Scientist: What surface does this minibinder cover on its target, the FMN reductase (NADH) RutF from Actinomycetota?

Colleague: A patch of strands, helices and loops, where nonpolar side chains and glycines lie among charged residues. Whether a change strengthens binding, weakens it or leaves it alone is assessed by computation, and the structures are also models rather than measurements.

Scientist: Here is the target sequence: MAGSDPSPTEQAFQRIVAELGEPMLIVTTVAGDGERSGCLIGFATQTSIHPPHFLVCLSQKNHTYGVALRATHLGVHVVPEAGEAIAELFGGSTGDEVDKFARCAWRDGPHGVPLLDDCPSRLVGEILWRRDGGDHDAFQLAPVFAEYGGTEAELRFEEAKRIDPGHAP

And the starting binder: SLRVFKEFWFAVMRGNAVAIRELLRDPDLTAKDYKAHIGVAKQRIKELEDHPLPADEKFLADLKEILPELKRKFPEREAEEAQ

Computed backbone of the complex, before any changes:
């Protein structure tokens, strides 16, 4: 879209996509040289059930995009309802280039991908391919690791209630 | 709140200056909100300047008008909250 006033089609499109309920996710990764990066994203969706695939889009203008081009795997994290601080950190609210990984709790996950402690629902996906989507590139992922955090109190409570002799694992 | 941050962040990333200005009319924005919004705007300006494209020129100019307004309002709101 040009930098001029939007056409009727562009206006309608903007309204449609705003109402679809975009996710708020954080992508993390690590390049072969050990450089870590992460950023807030909103353009993502499941693209296949069998096999399960997940697509994330990274802005070509974001530093994490450059690191992802040199990576084999991406971490994808759901920003939880209580996750304002972690979203602000990875969404660039500081305004300066900072080592985000010095300002949050994280640990090495599969393939060295950083896993964020504040985002208990997360996956690590193998990058299957990358395609030009305009100003964002789409990265197709095959999940190789996933943890589900759930809604904290209710899911933990429901899981505890499922300890029933008739449902042995 | 995460909702306030999300709305502003998406408006900035989508290049929607009208939506940004509308969001900034909210009288309930806190000093913390302004601080986060300043950071998001500063980072986006840097990204657009580092990757200049004709299609982004109007929005970049819009952000450069919006950022000083945010920087002016932040200390005003901070002082009000300290009372």
């Amino acid at each position: 879209m040009a930098g001029s006033d939007p056409s009727p089609t562009e206006q309608a499109f903007q309204r449609i996509v705003a109402e679809l309920g975009e996710p708020m996710l954080i992508v993390t990764t690590v390049a072969g040289d050990g450089e870590r990066s992460g950023c807030l994203i909103g353009f993502a969706t499941q693209t296949s059930i069998h096999p399960p695939h997940f697509l994330v889009c990274l802005s070509q203008k974001n530093h994490t995009y450059g690191v992802a081009l040199r990576a084999t795997h991406l971490g994808v994290h759901v920003v939880p309802e209580a996750g304002e601080a972690i979203a602000e950190l990875f969404g660039g609210s500081t305004g300066d280039e900072v080592d985000k990984f010095a300002r949050c709790a994280w640990r090495d996950g599969p393939h060295g991908v950083p896993l964020l402690d504040d985002c208990p629902s997360r996956l690590v996906g193998e990058i299957l391919w990358r395609r030009d989507g305009g100003d964002h590139d789409a990265f197709q992922l095959a999940p190789v690791f996933a943890e589900y955090g759930g809604t904290e109190a209710e899911l933990r409570f429901e899981e505890a209630k499922r300890i029933d002799p008739g449902h042995a694992p | 709140s995460l909702r306030v941050f999300k709305e502003f962040w998406f408006a900035v990333m989508r290049g929607n200056a009208v939506a940004i200005r509308e969001l900034l009319r909210d009288p309930d924005l806190t000093a913390k909100d302004y601080k986060a919004h300043i950071g998001v705007a500063k980072q986006r300006i840097k990204e657009l300047e580092d990757h200049p494209l004709p299609a982004d020129e109007k929005f970049l100019a819009d952000l450069k008008e919006i950022l000083p307004e945010l920087k002016r309002k932040f200390p005003e709101r901070e002082a009000e909250e300290a009372q």

How do they meet?

Colleague: The binder's first helix lays L2, F5, W9 and F10 across a surface that includes target V79, L40, I41 and G42, while binder R14 forms a salt bridge with target E22. The third helix passes target E88 and G92, and binder L48, H51 and D56 gather around target K61. Each variant is compared with its parent, the best design up to that point.

Scientist: What does L2I do?

Colleague: It scores level with the parent, so leucine stays. At this position in the first helix, either side chain rests against target V79, E81 and E84. They have the same size and similar nonpolar character, and the site seems to accept either branching pattern.

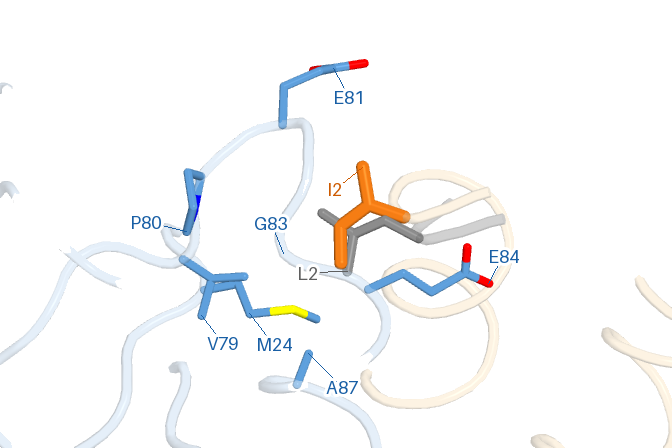
L2I near target V79, E81 and E84, with the old side chain in gray, the new one in orange and target residues in blue. The close-ups each come from a single predicted structure, whose polar contacts are dashed; only those that persist from model to model count as bonds in the text.

Scientist: And L2F/K6N/Q43H?

Colleague: That is a large predicted loss. The phenylalanine adds contact with target M24, and H43, in the third helix, reaches target S93. But the shorter N6 lacks the hydrogen bond that K6 makes to the backbone of target E22. Losing that bond could matter, though the three changes cannot be separated here.

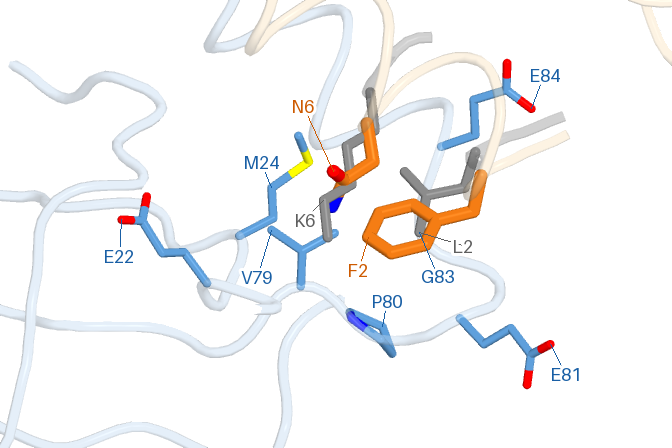
L2F and K6N beside target E22, M24, V79, E81 and E84.

Scientist: How does E47Q/L48V/K71E fare?

Colleague: It ranks higher and becomes the parent. In the third helix, Q47 only grazes target K61 and N62, as the glutamate did, and V48 keeps the leucine's contact with K61. Position 71, in the fourth helix, has no lasting target contact either way. Binder H51 gains a backbone hydrogen bond to target K61, so this region may settle more comfortably, but no single change can take the credit.

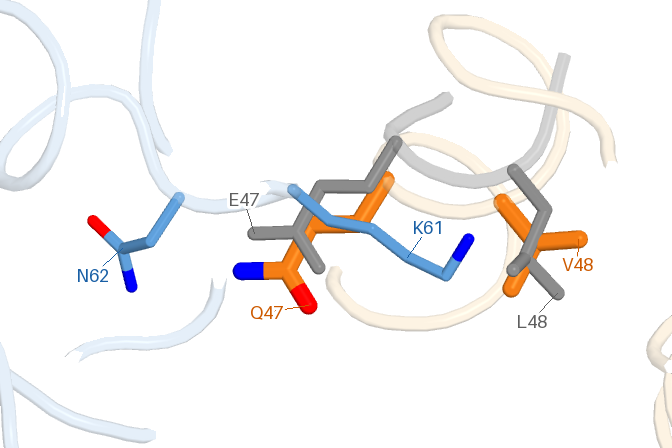
E47Q and L48V next to target K61 and N62.

Scientist: What about A55K?

Colleague: The ranking hardly moves, and the change is not kept. The alanine, in the fourth helix, just brushes target G3. Lysine reaches target A2 and forms a salt bridge with target D135, while binder Q43 gains a hydrogen bond to the backbone of target G91. A salt bridge at the edge may do little more than repay the cost of shedding water.

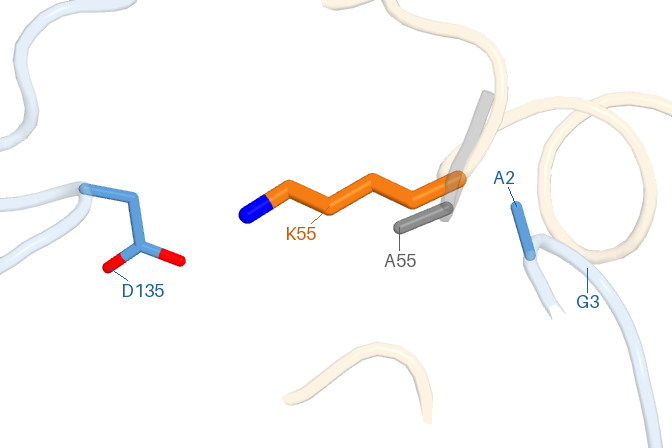
A55K with target A2, G3 and D135.

Scientist: What happens with L2R/W9Y/D56K?

Colleague: By the model, it is far less likely to bind. No reliable bound arrangement emerges, so only the parent's contacts offer clues. There, W9 lies against target M24, L40 and I41 and hydrogen-bonds to the backbone of G91, which a smaller tyrosine may not manage. Arginine brings a charge to the leucine's spot by target V79, and D56K replaces the salt-bridge partner of target K61 with a like charge. Any of these could contribute.

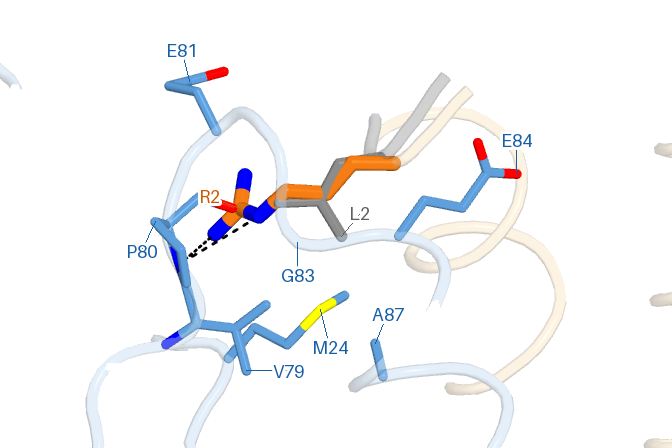
L2R among target M24, V79, E81 and E84.

Scientist: And L53M?

Colleague: There is no clear predicted gain or loss, so the parent stands. This residue sits in the loop before the fourth helix, and both flexible nonpolar side chains only skim target K61. Binder K58 picks up contact with target S4, to no evident benefit.

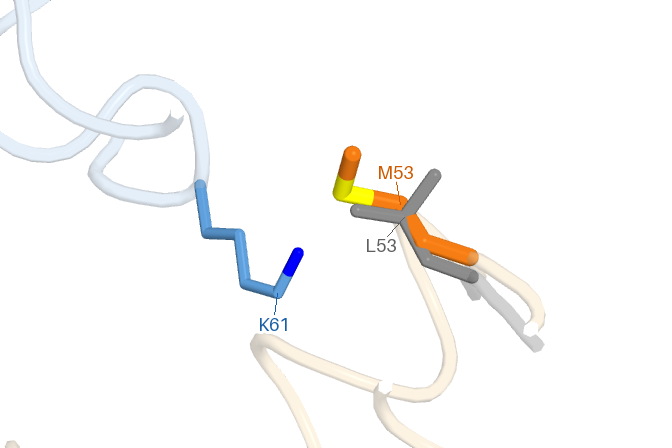
L53M near target K61.

Scientist: What does the model make of L2A?

Colleague: It scores below the parent. Alanine no longer reaches target V79 and keeps only faint contact with E81 and E84. A new hydrogen bond from binder R14 to the backbone of target V17 does not make up the difference. Since isoleucine is tolerated, the likely need is enough nonpolar bulk to fill this spot.

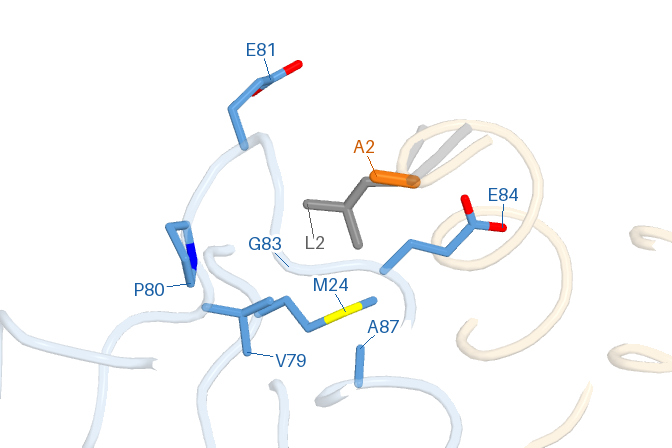
L2A with target V79, E81 and E84.

Scientist: How about F10L/Q47E/D50V?

Colleague: That variant ranks lower. In the first helix, F10 covers target E22, M24 and G42, whereas leucine merely grazes E22. In the third, E47 contacts target K61 and hydrogen-bonds to N62, and V50 removes a negative charge near target D96. Those two effects look favorable, which makes the missing ring a plausible cause, though it is not isolated.

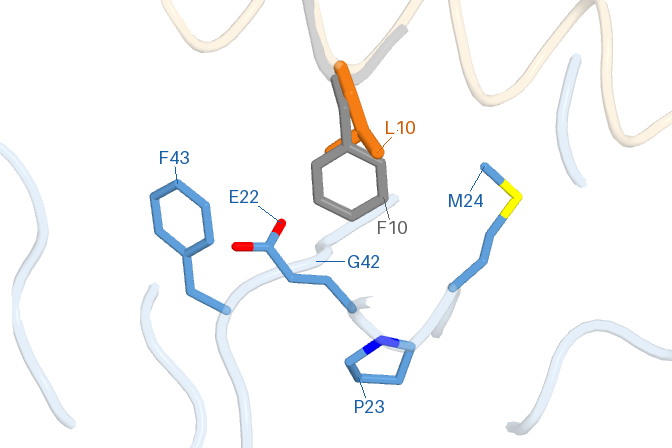
F10L beside target E22, M24 and G42.

Scientist: What comes of F5Y?

Colleague: A predicted loss. Tyrosine keeps this first-helix ring's contacts with target M24, L40, A87 and E88, and adds a hydrogen bond to the backbone of A87. The hydroxyl is the only chemical difference, so I infer that stripping water from it, or making room for it, costs more than the bond returns.

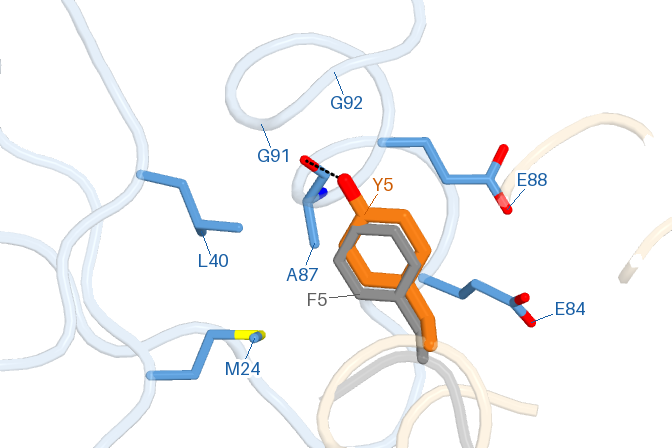
F5Y among target M24, L40, A87 and E88.

Scientist: And N16A/V40A/L53F?

Colleague: It scores far below the parent, and the model cannot place it on the target with confidence. In the parent, all three make only light contact: loop residue N16 with target Q14, third-helix V40 with G91 and G92, and L53 with K61. Those contacts do not explain so large a drop. The changes might disturb the binder's own shape, but that is a guess.

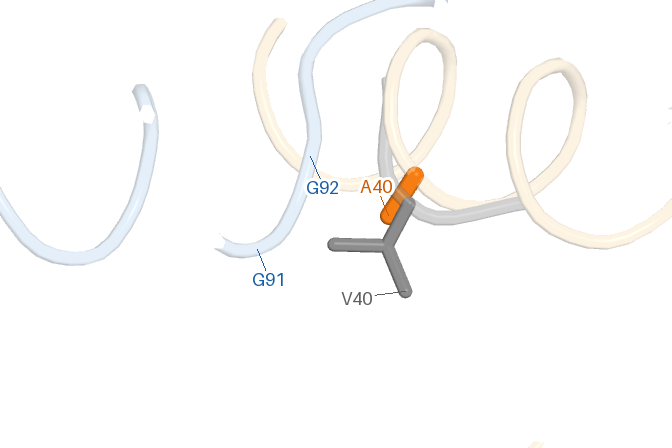
V40A near target G91 and G92, with the variant laid onto the earlier design's pose.

Scientist: Where does L2Q/F10W/K42N land?

Colleague: Lower than the parent in the ranking. Glutamine forms hydrogen bonds to the backbone of target P80 and E81 but gives up V79. Tryptophan bonds to the backbone of target E22 and P23 and reaches F43, while leaving M24. Position 42, in the third helix, stays at the fringe. Meanwhile, binder K6 loses its bond to target E22, and binder R14 its contact with target V17. The new polar bonds may come at the expense of the first helix's fit.

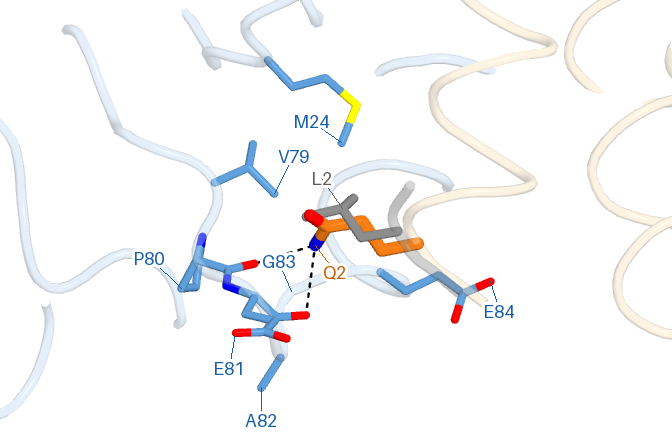
L2Q with target V79, P80, E81 and E84.

Scientist: What about L2F/K6H/Q47E?

Colleague: It is predicted to destabilize the complex. Histidine preserves the lysine's hydrogen bond to target E22 and its contact with M24, and E47 bonds to target N62. The phenylalanine gains target M24 but loses E81, and binder S1 loses its backbone bond to target E84. The ring may shift the start of the helix. Both variants carrying L2F score below their parents, although each has other changes too.

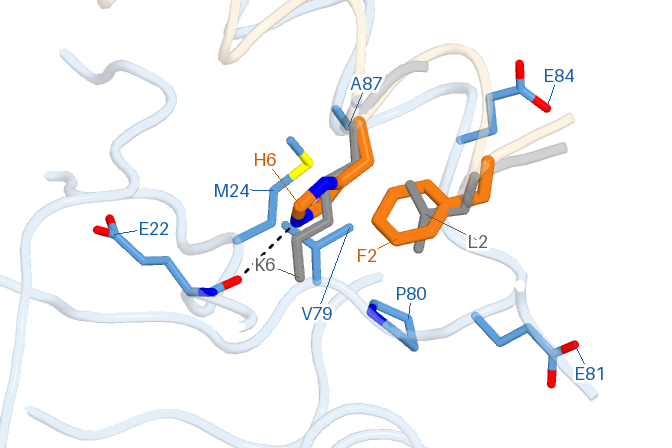
L2F and K6H near target E22, M24, V79 and E84.

Scientist: How does F10G/G15T/R44Q do?

Colleague: The predicted loss is large, with no dependable placement on the target. Glycine removes the ring that covers target E22, M24 and G42, and it also tends to weaken helices. In the parent, loop residue G15 has no persistent target contact, though it may allow a turn that threonine resists. R44, in the third helix, only brushes target S59 and K61. Losing F10 is the obvious suspect, but the others could share the blame.

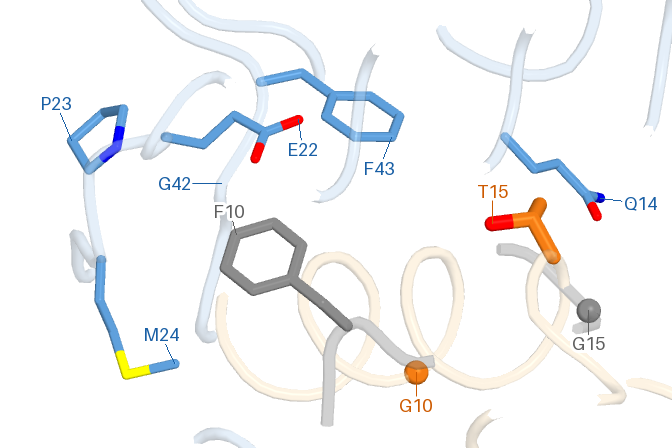
F10G and G15T near target Q14, E22, M24 and G42, with the variant laid onto the earlier design's pose.

Scientist: And E7R?

Colleague: It ranks alongside the parent and is not carried forward. Although position 7 is in the first helix, neither side chain holds a contact with the target, which probably explains why reversing the charge matters so little. The bond from binder Q43 to target G91 appears here too.

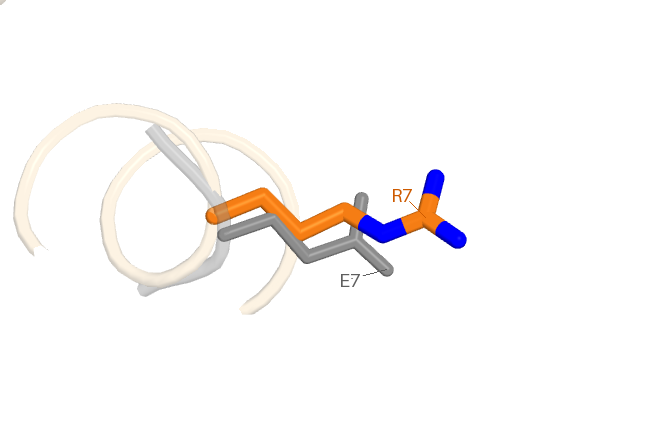
E7R, with no target residue close enough to be drawn.

Scientist: What does A36Y do?

Colleague: The model makes it much less likely to bind. The alanine, in the third helix, sits against target E88. Tyrosine extends to target G91 and S93 and forms hydrogen bonds in that stretch. Elsewhere, however, binder S1 loses its bond to target E84, binder K32 its salt bridge with E84, and binder R14 its contact with target V17. The bulky ring seems to lever the binder away from its other supports.

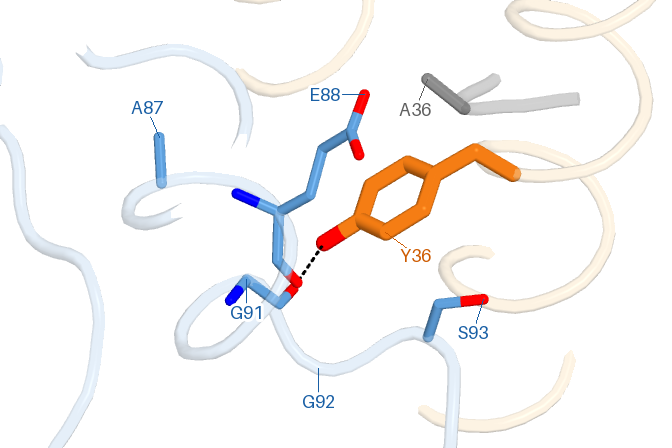
A36Y beside target E88, G91 and S93.

Scientist: And L53D?

Colleague: It scores above the parent and takes its place. The leucine only skims target K61, and the aspartate has no stable target contact. Binder H51 loses its backbone bond to K61, and binder R44 comes near that like charge. Binder Q43 gains its bond to target G91, but it also does so in variants that rank level, so the contacts do not explain the predicted gain. Aspartate may suit an exposed loop better, or help start the following helix.

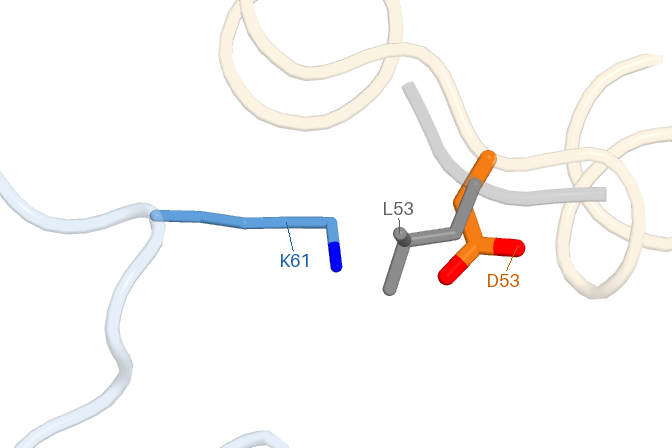
L53D near target K61.

Scientist: What about E57R?

Colleague: Predicted binding is essentially unchanged, so glutamate stays. In the fourth helix, it makes no regular target contact, and arginine only brushes target A2 and G3. Such light contact with the end of a chain probably adds little.

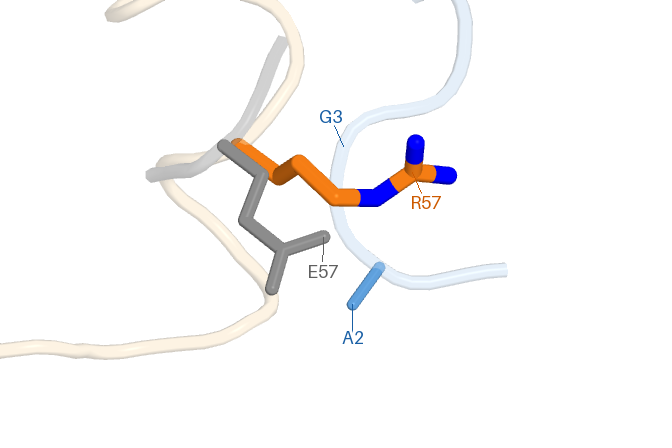
E57R with target A2 and G3.

Scientist: And F74H?

Colleague: It scores about the same as the parent and is not adopted. Neither ring engages the target from this part of the fourth helix, so making it more polar has little apparent bearing on the interface.

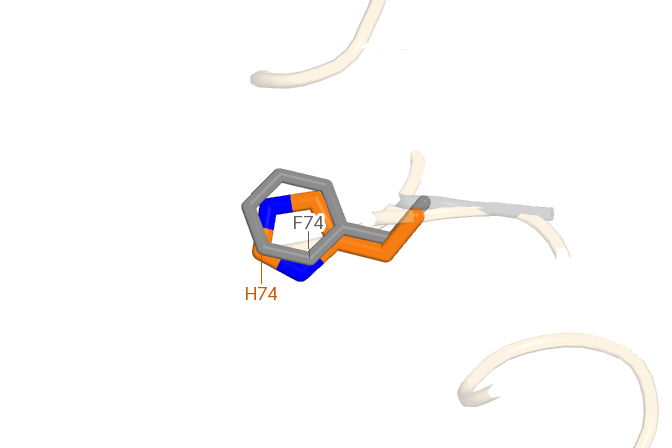
F74H, with no target residue near enough to be shown.

Scientist: Which design comes out best overall?

Colleague: The one carrying E47Q/L48V/L53D/K71E. It ranks higher than the start, and its interface is predicted with confidence. Its sequence is: SLRVFKEFWFAVMRGNAVAIRELLRDPDLTAKDYKAHIGVAKQRIKQVEDHPDPADEKFLADLKEILPELERKFPEREAEEAQ

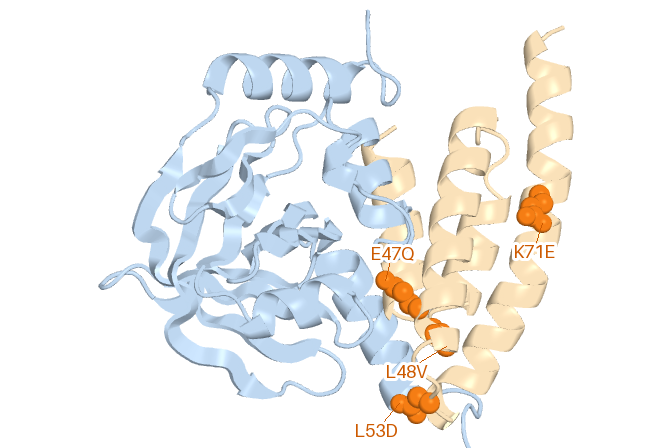
The whole final complex, with the target in pale blue, the binder in pale orange and the side chains that differ from the start as orange spheres.

Scientist: So what does this target want from a binder?

Colleague: The predictions favor keeping the contact face of the first helix. That means leucine or isoleucine at position 2 against target V79, and phenylalanine at 5 against target M24, L40 and A87. They also favor retaining W9 by target I41 and G91, F10 over target G42, and K6 and R14 for their polar contacts with target E22. The case for those four is less direct, since K6, W9 and F10 change only alongside other residues, and R14 is never varied.

In the third helix, they favor a small side chain at 36, against target E88. Around target K61, the best design has Q47, V48, H51 and the salt bridge from D56, with aspartate at 53 in the loop. Positions 7, 55, 57 and 74 tolerate the substitutions tried, without predicted benefit.

The things to avoid are shrinking position 2, adding a hydroxyl at 5, putting a bulky ring at 36 and, more tentatively, removing the ring at 10. On this surface, the predictions favor preserving the close nonpolar fit over adding hydrogen bonds that may disturb it.